# Minibinder variants against a Rhodocyclales PEP-CTERM protein-sorting domain-containing protein

Target sequence: MNGSTRTRGRKNWACAIALAACGQLAQAAPLWLINTAGTGAGDATAASLLDVAGVGFVQILPDAANPAAFTFIEHGAYRAVQADGSTPLGPYDLTIRYSVQGSGSFLDPTALSFTSGSIELYSDANFDFGTAVANYGTDNGTRIALLSVLGGGIAANGLVTMDAALVAGSLLPGYLFDAGGTDLGNLAKVVFSLGIYNQQTTPDELMVAEIVCGMAGYTGPGCDGTAFTNTPLAYTVRDGGYATVTVVPEPGGASLAIAGLGLLAISARRRRASGTAG

Starting binder sequence: GYRYKLEIYKVDPDDEELLEEIENDELDKMTIVEFLEFGHDKLEEYAGKDMIYFNEPPVSEDNVYVQFGIAKDKDGNEKYLAKATIIEEDD

In silico complex, binder last:
């Protein structure tokens, strides 16, 4: 019964989160275009909200000076589809690998904060996410983009939120476009926003081998010849939610774009400085 | 510093049965993380090594923090609850 609300044949948790976010995003967010084969905007599929689902492994590092505080790192993998939770985005799969870091409190779960990390997008011809040994079926494809975590946390309703910027020069041409067909790699500022609901889960053997031992480099139980088990400091999660993109156009000059980037940088720097990350 | 109290319950649809209550000076020597790991290990003693485990967010009033851990055996048939109480003290 563990994870019964997130069974393979039904994506009810992801759909519930996506429906709430879809309602808001559909009213405000523009369409964008995705070509998972990289053959340009003319063959792209329209999307506004992506359904993302996957698995992760969280490692918690208690703070030596403040016993209520910790830092964490999470490694994991997602697959992205249309907002219906099942329709592919194109002829190839869109898969995701991530390594993200942050801080929190054992006494206040709402103090959770993401401070840094990287998110890699892949075009994968094999459609083998969650069934293949090459990094959970993510890295037997082409890495098409790199994102850098700007920040994030947890909302009052338990939804984990995160913003990540497209790293300049990292997007391969022909894959991702704004609604007008402009390649996102040619735009000054592209931010991906994620809203993720997670739940601790009992991992299967592939998740232990590929996520815990492989991606995370964990050396404890599950990776040392003994059976894996979740602990308060090292545990696996099942994730579901949404992703979307925001493009900030330059509405009159470079000074406005610089001010926008400065506000994001100030917010990220303030969180890192106030979090007293070790 | 901190003082701790751990209570383990067996949860049936209509009832909660206290199985174990631990509150003593040795427990109070733990860090918060050692105490949370201790609570997880106690749940594992009842639910088994393949248990399905998750935490609920802590609730607090003044200097008292209560966190619930929930465990089921691997088949989902038996449910257990850990009530982890943490009392923050100035001394």
């Amino acid at each position: 019964m563990n994870g019964s609300t997130r069974t393979r044949g039904r994506k009810n948790w992801a759909c519930a989160i996506a429906l709430a976010a879809c309602g808001q995003l559909a009213q405000a967010a523009p369409l964008w275009l995705i070509n998972t084969a990289g053959t340009g905007a003319g063959d792209a599929t329209a999307a506004s909200l992506l359904d993302v689902a996957g698995v992760g492994f969280v490692q918690i590092l208690p703070d030596a000076a403040n016993p209520a505080a910790f830092t964490f790192i999470e490694h994991g993998a997602y697959r992205a589809v249309q907002a219906d939770g099942s329709t592919p985005l194109g002829p190839y799969d869109l898969t995701i690998r991530y390594s993200v870091q942050g801080s929190g409190s054992f006494l206040d779960p709402t103090a959770l904060s993401f401070t840094s990390g990287s998110i890699e997008l892949y075009s994968d011809a094999n459609f083998d996410f969650g069934t293949a040994v090459a990094n959970y079926g993510t890295d037997n494809g082409t890495r098409i983009a790199l994102l850098s975590v700007l920040g994030g946390g947890i909302a009052a309703n338990g939804l984990v939120t995160m913003d990540a910027a497209l790293v300049a020069g990292s997007l391969l041409p022909g894959y991702l476009f704004d609604a007008g067909g402009t390649d996102l790699g040619n735009l000054a500022k592209v931010v991906f926003s994620l809203g993720i609901y997670n739940q601790q889960t009992t991992p299967d053997e592939l998740m232990v081998a590929e996520i815990v031992c492989g991606m995370a480099g964990y050396t404890g139980p599950g990776c040392d010849g003994t059976a894996f088990t979740n602990t308060p400091l090292a545990y696996t999660v099942r994730d579901g939610g949404y992703a979307t993109v925001t493009v900030v156009p330059e509405p009159g000059g470079a000074s406005l774009a610089i001010a926008g980037l400065g506000l994001l940088a100030i917010s990220a720097r303030r969180r890192r400085a106030s979090g007293t990350a070790g | 510093g901190y003082r701790y109290k751990l209570e383990i319950y067996k949860v049936d649809p209509d009832d909660e049965e206290l199985l174990e209550e631990i509150e003593n000076d040795e427990l109070d020597k733990m860090t918060i993380v050692e105490f949370l790991e201790f609570g997880h290990d106690k749940l594992e003693e009842y639910a088994g090594k393949d248990m399905i485990y998750f935490n609920e967010p802590p609730v607090s009033e003044d200097n008292v923090y209560v966190q619930f851990g929930i465990a089921k055996d691997k088949d989902g048939n038996e449910k257990y609850l850990a009530k982890a109480t943490i009392i923050e003290e100035d001394d």

The site centered on a hydrophobic patch formed by target P62, A68, F106, L107 and P109, and extended to target Q200, T202 and the T229–L233 loop. The starting binder met it mainly with helix 2, strand 3 and the following loop. All complexes were modeled, and all binding outcomes were predicted rather than measured. Each candidate was built from and compared with the incumbent, the best design up to that point.

1. The change L36A shortened a helix 2 leucine that lay against target F106 and P232. The predicted outcome was a decline in binding, and the starting design stayed. No reliable pose emerged, so the new contacts were unknown, but alanine was probably too small to span those two nonpolar rings.

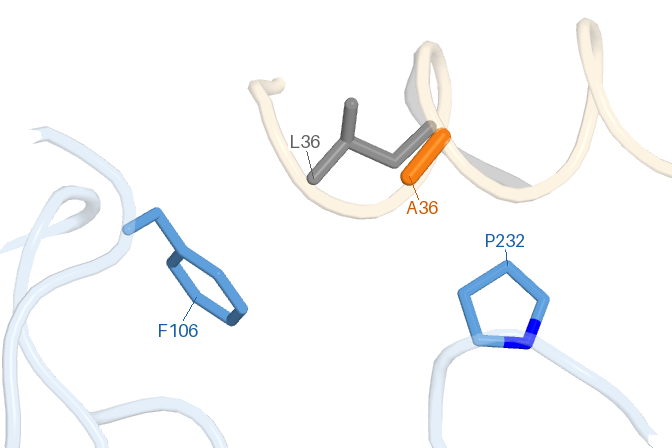
L36A is shown with the old side chain in gray, the new one in orange, and target F106 and P232 in blue. These views use one predicted model apiece and draw its polar contacts as dashes; only those that persist from model to model count as bonds in the text.

2. I52N put a polar amide in strand 3, where isoleucine had only grazed target T202. Predicted binding improved greatly, and this candidate became the incumbent. In a shifted pose, binder N52 settled against target T202 and binder N55 against target P232, while binder H40 lost its hydrogen bond to the target N230 backbone. Asparagine may have suited the polar threonine better and let the strand sit closer.

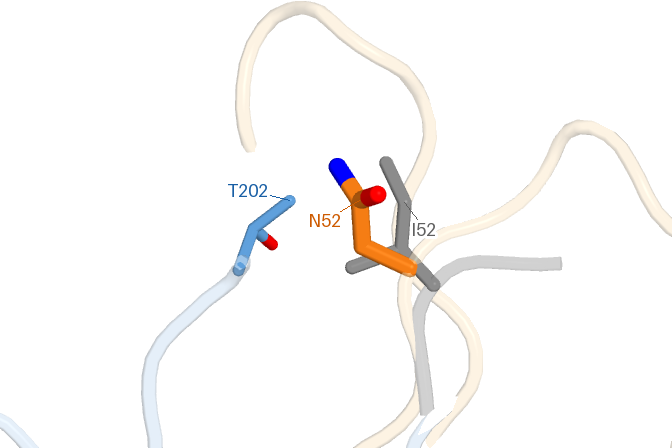
I52N is shown beside target T202, with the old binder laid onto the new pose.

3. P57Q replaced a loop proline that rested on target P109. With glutamine introduced, computed affinity fell, and the change was dropped. The binder moved, leaving Q57 only brushing target N2, P109 and A156, although binder Q67 gained a hydrogen bond to the target F106 backbone. Proline probably supplied both a compact nonpolar contact and a stiffer loop.

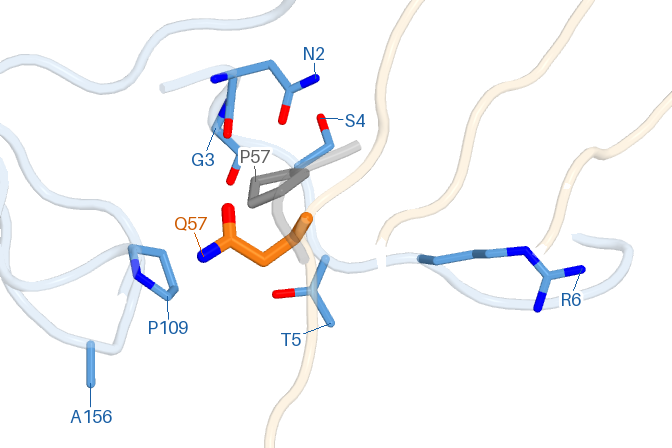
P57Q is shown with target residues including N2, P109 and A156.

4. F68W enlarged a strand 5 residue that had no consistent target contact. Its predicted effect on binding was about null, so the incumbent stood. In an altered pose, the tryptophan lay against target R8 and R10, and binder E16 formed a salt bridge with target R8. Aromatic rings often pair well with arginine, but these added contacts brought no evident benefit.

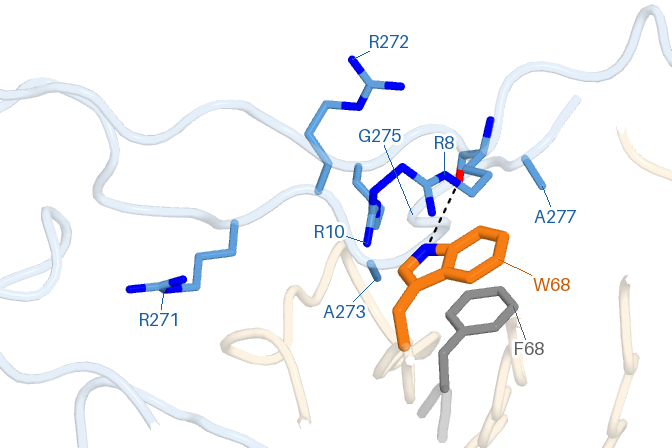
F68W is shown with target residues including R8 and R10.

5. E78Y exchanged a loop glutamate, then without a lasting partner on the target, for tyrosine. Compared with the incumbent, it was predicted to roughly preserve affinity, and it was not kept. The pose moved, but tyrosine found no partner either, which may explain the similar result.

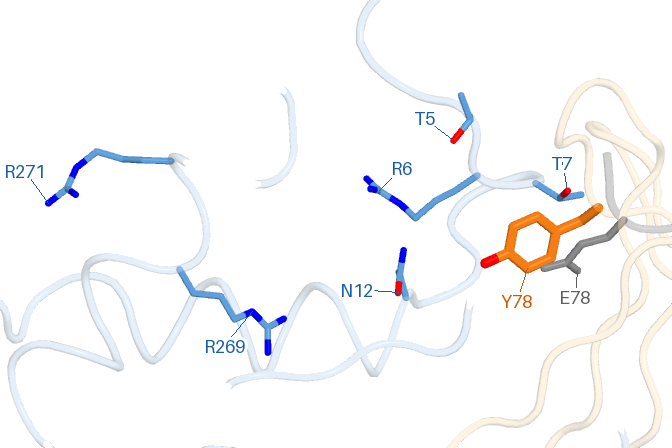
E78Y is shown with target residues including T5, R6 and T7.

6. E56M and I70F came together. Binder E56 in strand 3 had formed a salt bridge with target R10, while binder I70 in strand 5 had no stable contact. Modeled binding got much worse, and both changes were discarded. Neither new side chain engaged the target, though the repositioned binder gained a backbone hydrogen bond from M51 to target T229 and set its Y53 against target N230 and T231. Losing the charge pair was a plausible cause, but the bulkier F70 could also have disturbed the binder's fold.

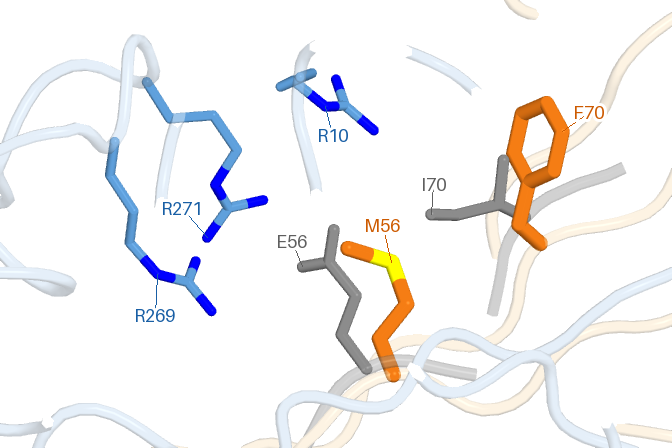
E56M and I70F are shown with target R10, R269 and R271.

7. D12P in strand 1 and E16F in strand 2 removed two acidic side chains, neither then in regular contact with the target. The predicted outcome was essentially no change, and the incumbent remained. The pose shifted without either replacement engaging, suggesting that these positions contributed little in this design.

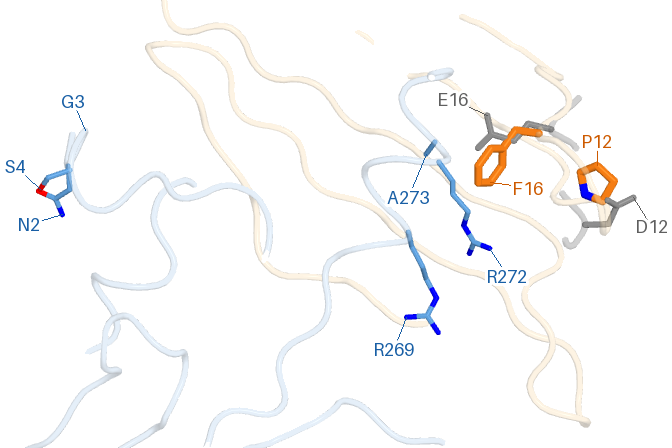
D12P and E16F are shown with target residues including N2, S4 and R272.

8. E78D shortened the unengaged loop glutamate while keeping its charge. Predicted binding deteriorated, so glutamate was retained. The aspartate made a salt bridge with target R10, but the pose changed and binder N55 came away from target P232. Since tyrosine had been tolerated here, the cost may have come from that rearrangement more than from any need for glutamate.

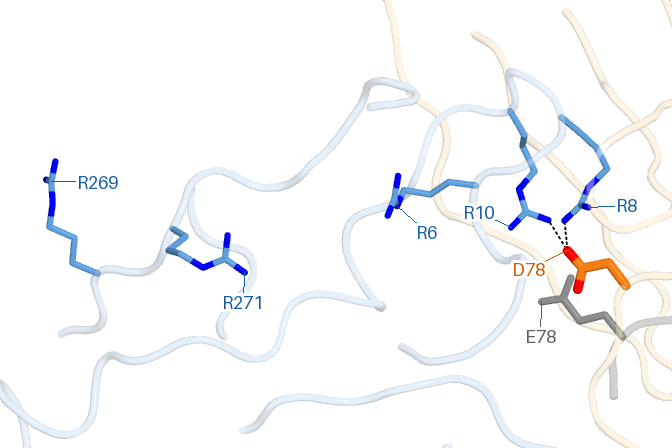
E78D is shown with target residues including R6, R8 and R10.

9. P13G and E23W altered two loop positions. Binder P13 had made glancing contact with target M1, and binder E23 had no persistent partner. With both introduced, computed affinity rose, and the pair was carried forward in a new incumbent. The pose moved, but neither new residue held a target contact. The contacts did not explain the gain, and neither change could be credited alone.

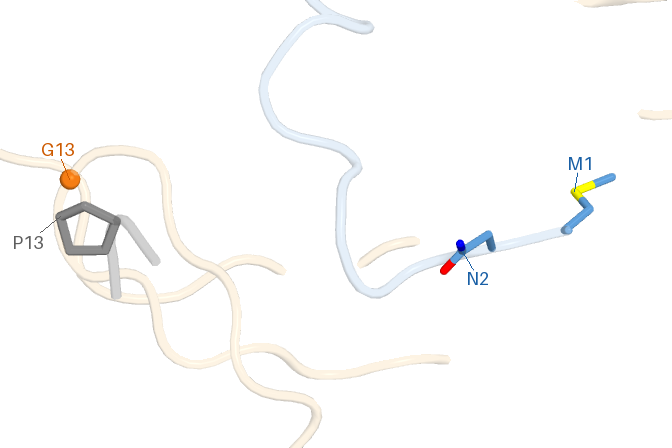
P13G is shown with target M1 and N2.

10. Y53L replaced a strand 3 tyrosine that leaned on target T229 and made a backbone hydrogen bond to target N230. The predicted effect was strongly unfavorable, and tyrosine stayed. Leucine kept the backbone bond but lost the side-chain contact. As the pose shifted, binder E37 left target L233 and binder F54 reached target T202. The broad aromatic ring probably seated the strand against this target loop in a way leucine could not.

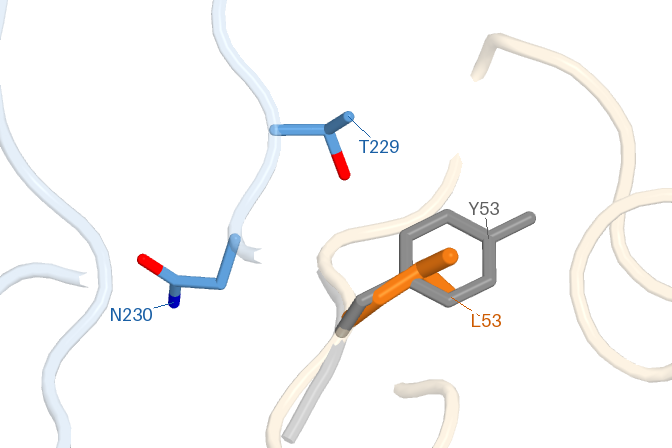
Y53L is shown with target T229 and N230.

11. F68R placed a positive charge in strand 5, where the incumbent's phenylalanine now lay against target R10. It was predicted to leave affinity about the same and was not adopted. In the adjusted pose, arginine had no lasting target contact, suggesting that the ring's contact had been worth little.

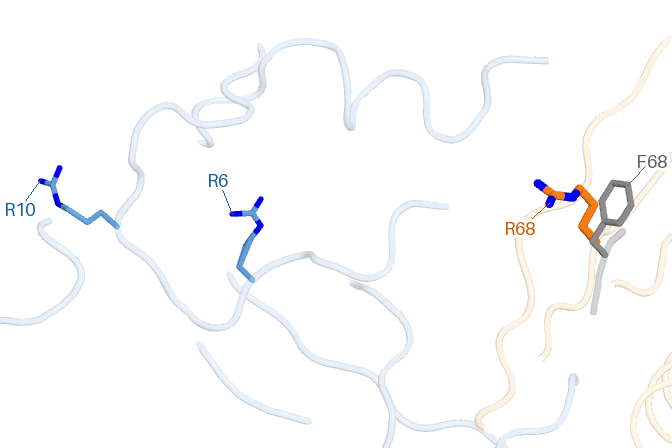
F68R is shown with target R6 and R10.

12. V33A trimmed a helix 2 valine that touched target P62, F106 and L233. Modeled binding got better, and this candidate became the incumbent. Alanine kept contact with target P62 and F106 in a shifted pose but no longer reached target L233. The smaller side chain may have let the helix fit more snugly, and alanine also generally favors helices more than valine does.

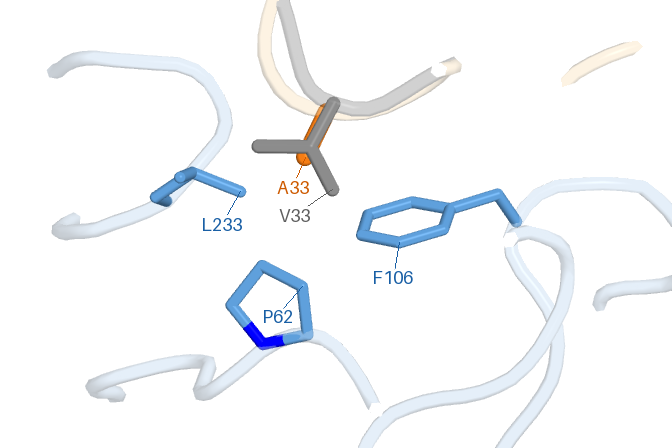
V33A is shown with target P62, F106 and L233.

13. E44K reversed the charge of a helix 2 residue that was hydrogen-bonded to target T229. The predicted outcome was no appreciable change, and glutamate was kept. Lysine only skimmed that threonine, while a shift in pose brought binder A33 against target L233. Either the hydrogen bond mattered little or the new packing offset its loss.

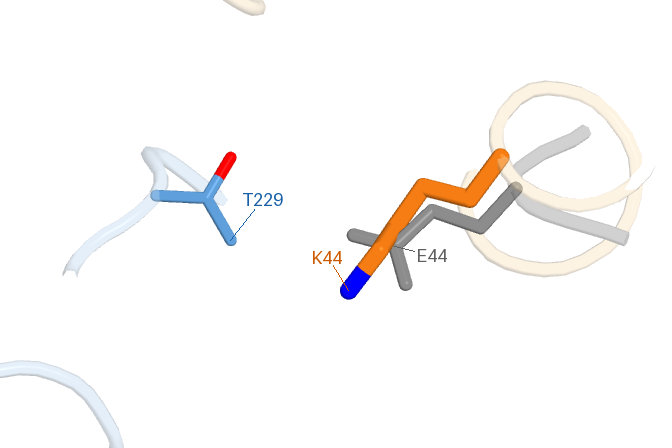
E44K is shown with target T229.

14. F68R was tried again, now alongside A33, with the phenylalanine still resting on target R10. Predicted binding remained comparable, and the incumbent was unchanged. Arginine again found no stable partner, and binder E56 lost its packing against target R10. The repeat supported the view that position 68 did not need an aromatic ring.

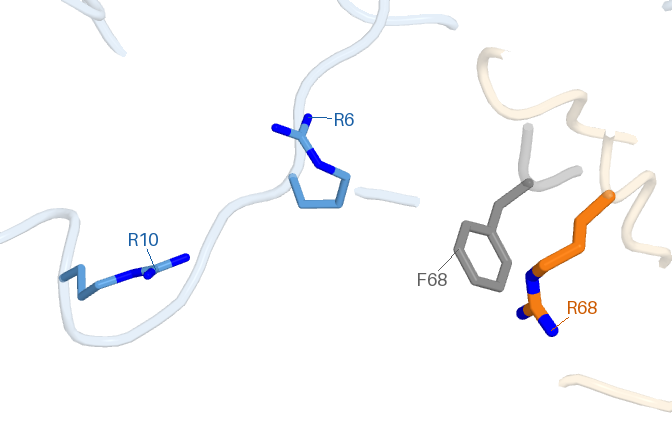
F68R is shown near target R6 and R10.

15. Y65V shrank a strand 5 tyrosine that sat against target L107. With valine introduced, computed affinity held steady, and the change was not kept. Valine still reached that leucine. Binder N55 gained a hydrogen bond to the target T231 backbone, while binder P57 lost touch with target P109. A smaller nonpolar side chain appeared sufficient here.

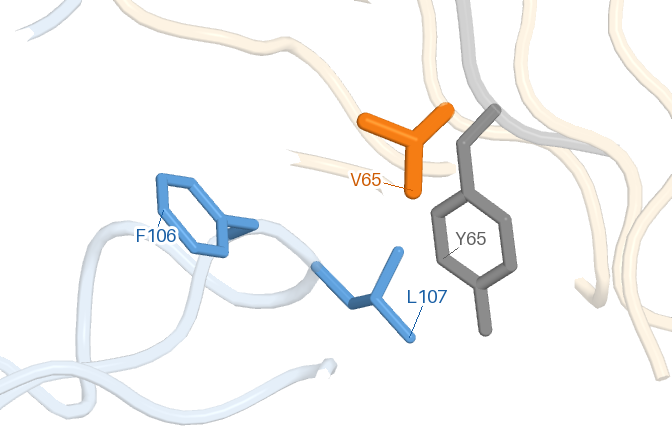
Y65V is shown with target F106 and L107.

The best design overall was candidate 12, which carried P13G, E23W, V33A and I52N. It was predicted to bind far better than the starting design, and its interface was modeled with confidence.

Final binder sequence: GYRYKLEIYKVDGDDEELLEEIWNDELDKMTIAEFLEFGHDKLEEYAGKDMNYFNEPPVSEDNVYVQFGIAKDKDGNEKYLAKATIIEEDD

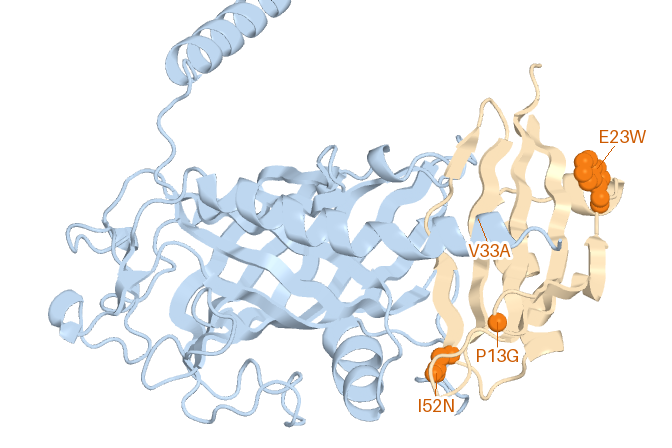
The whole final complex is shown with the target in pale blue, the binder in pale orange, and side chains that differ from the start as orange spheres.

The predictions favored a binder that covered target F106, L107 and the nearby prolines with well-sized nonpolar side chains. On helix 2, alongside I32, this meant leucine over alanine at 36 but alanine over valine at 33. Binder Y2, P58, Y65 and I86 gathered around target L107, though of these only position 65 was varied, and it accepted valine. Proline was preferred to glutamine at binder position 57, facing target P109.

Along strand 3, the predictions favored a small polar asparagine at 52 against target T202 and an aromatic tyrosine at 53 against target T229. Backbone hydrogen bonds joined binder Y53 and N55 to target N230 and Q200, respectively. An acidic residue at binder position 56, opposite target R10, was probably useful, but it was tested only in a paired change, as were the binder's G13 and W23.

Binder positions 44 and 68 tolerated the replacements tried. The predictions argued against L36A, P57Q and E78D, and most strongly against Y53L and the E56M and I70F pair. Extra contacts with target R8 and R10 were not enough on their own to improve predicted binding.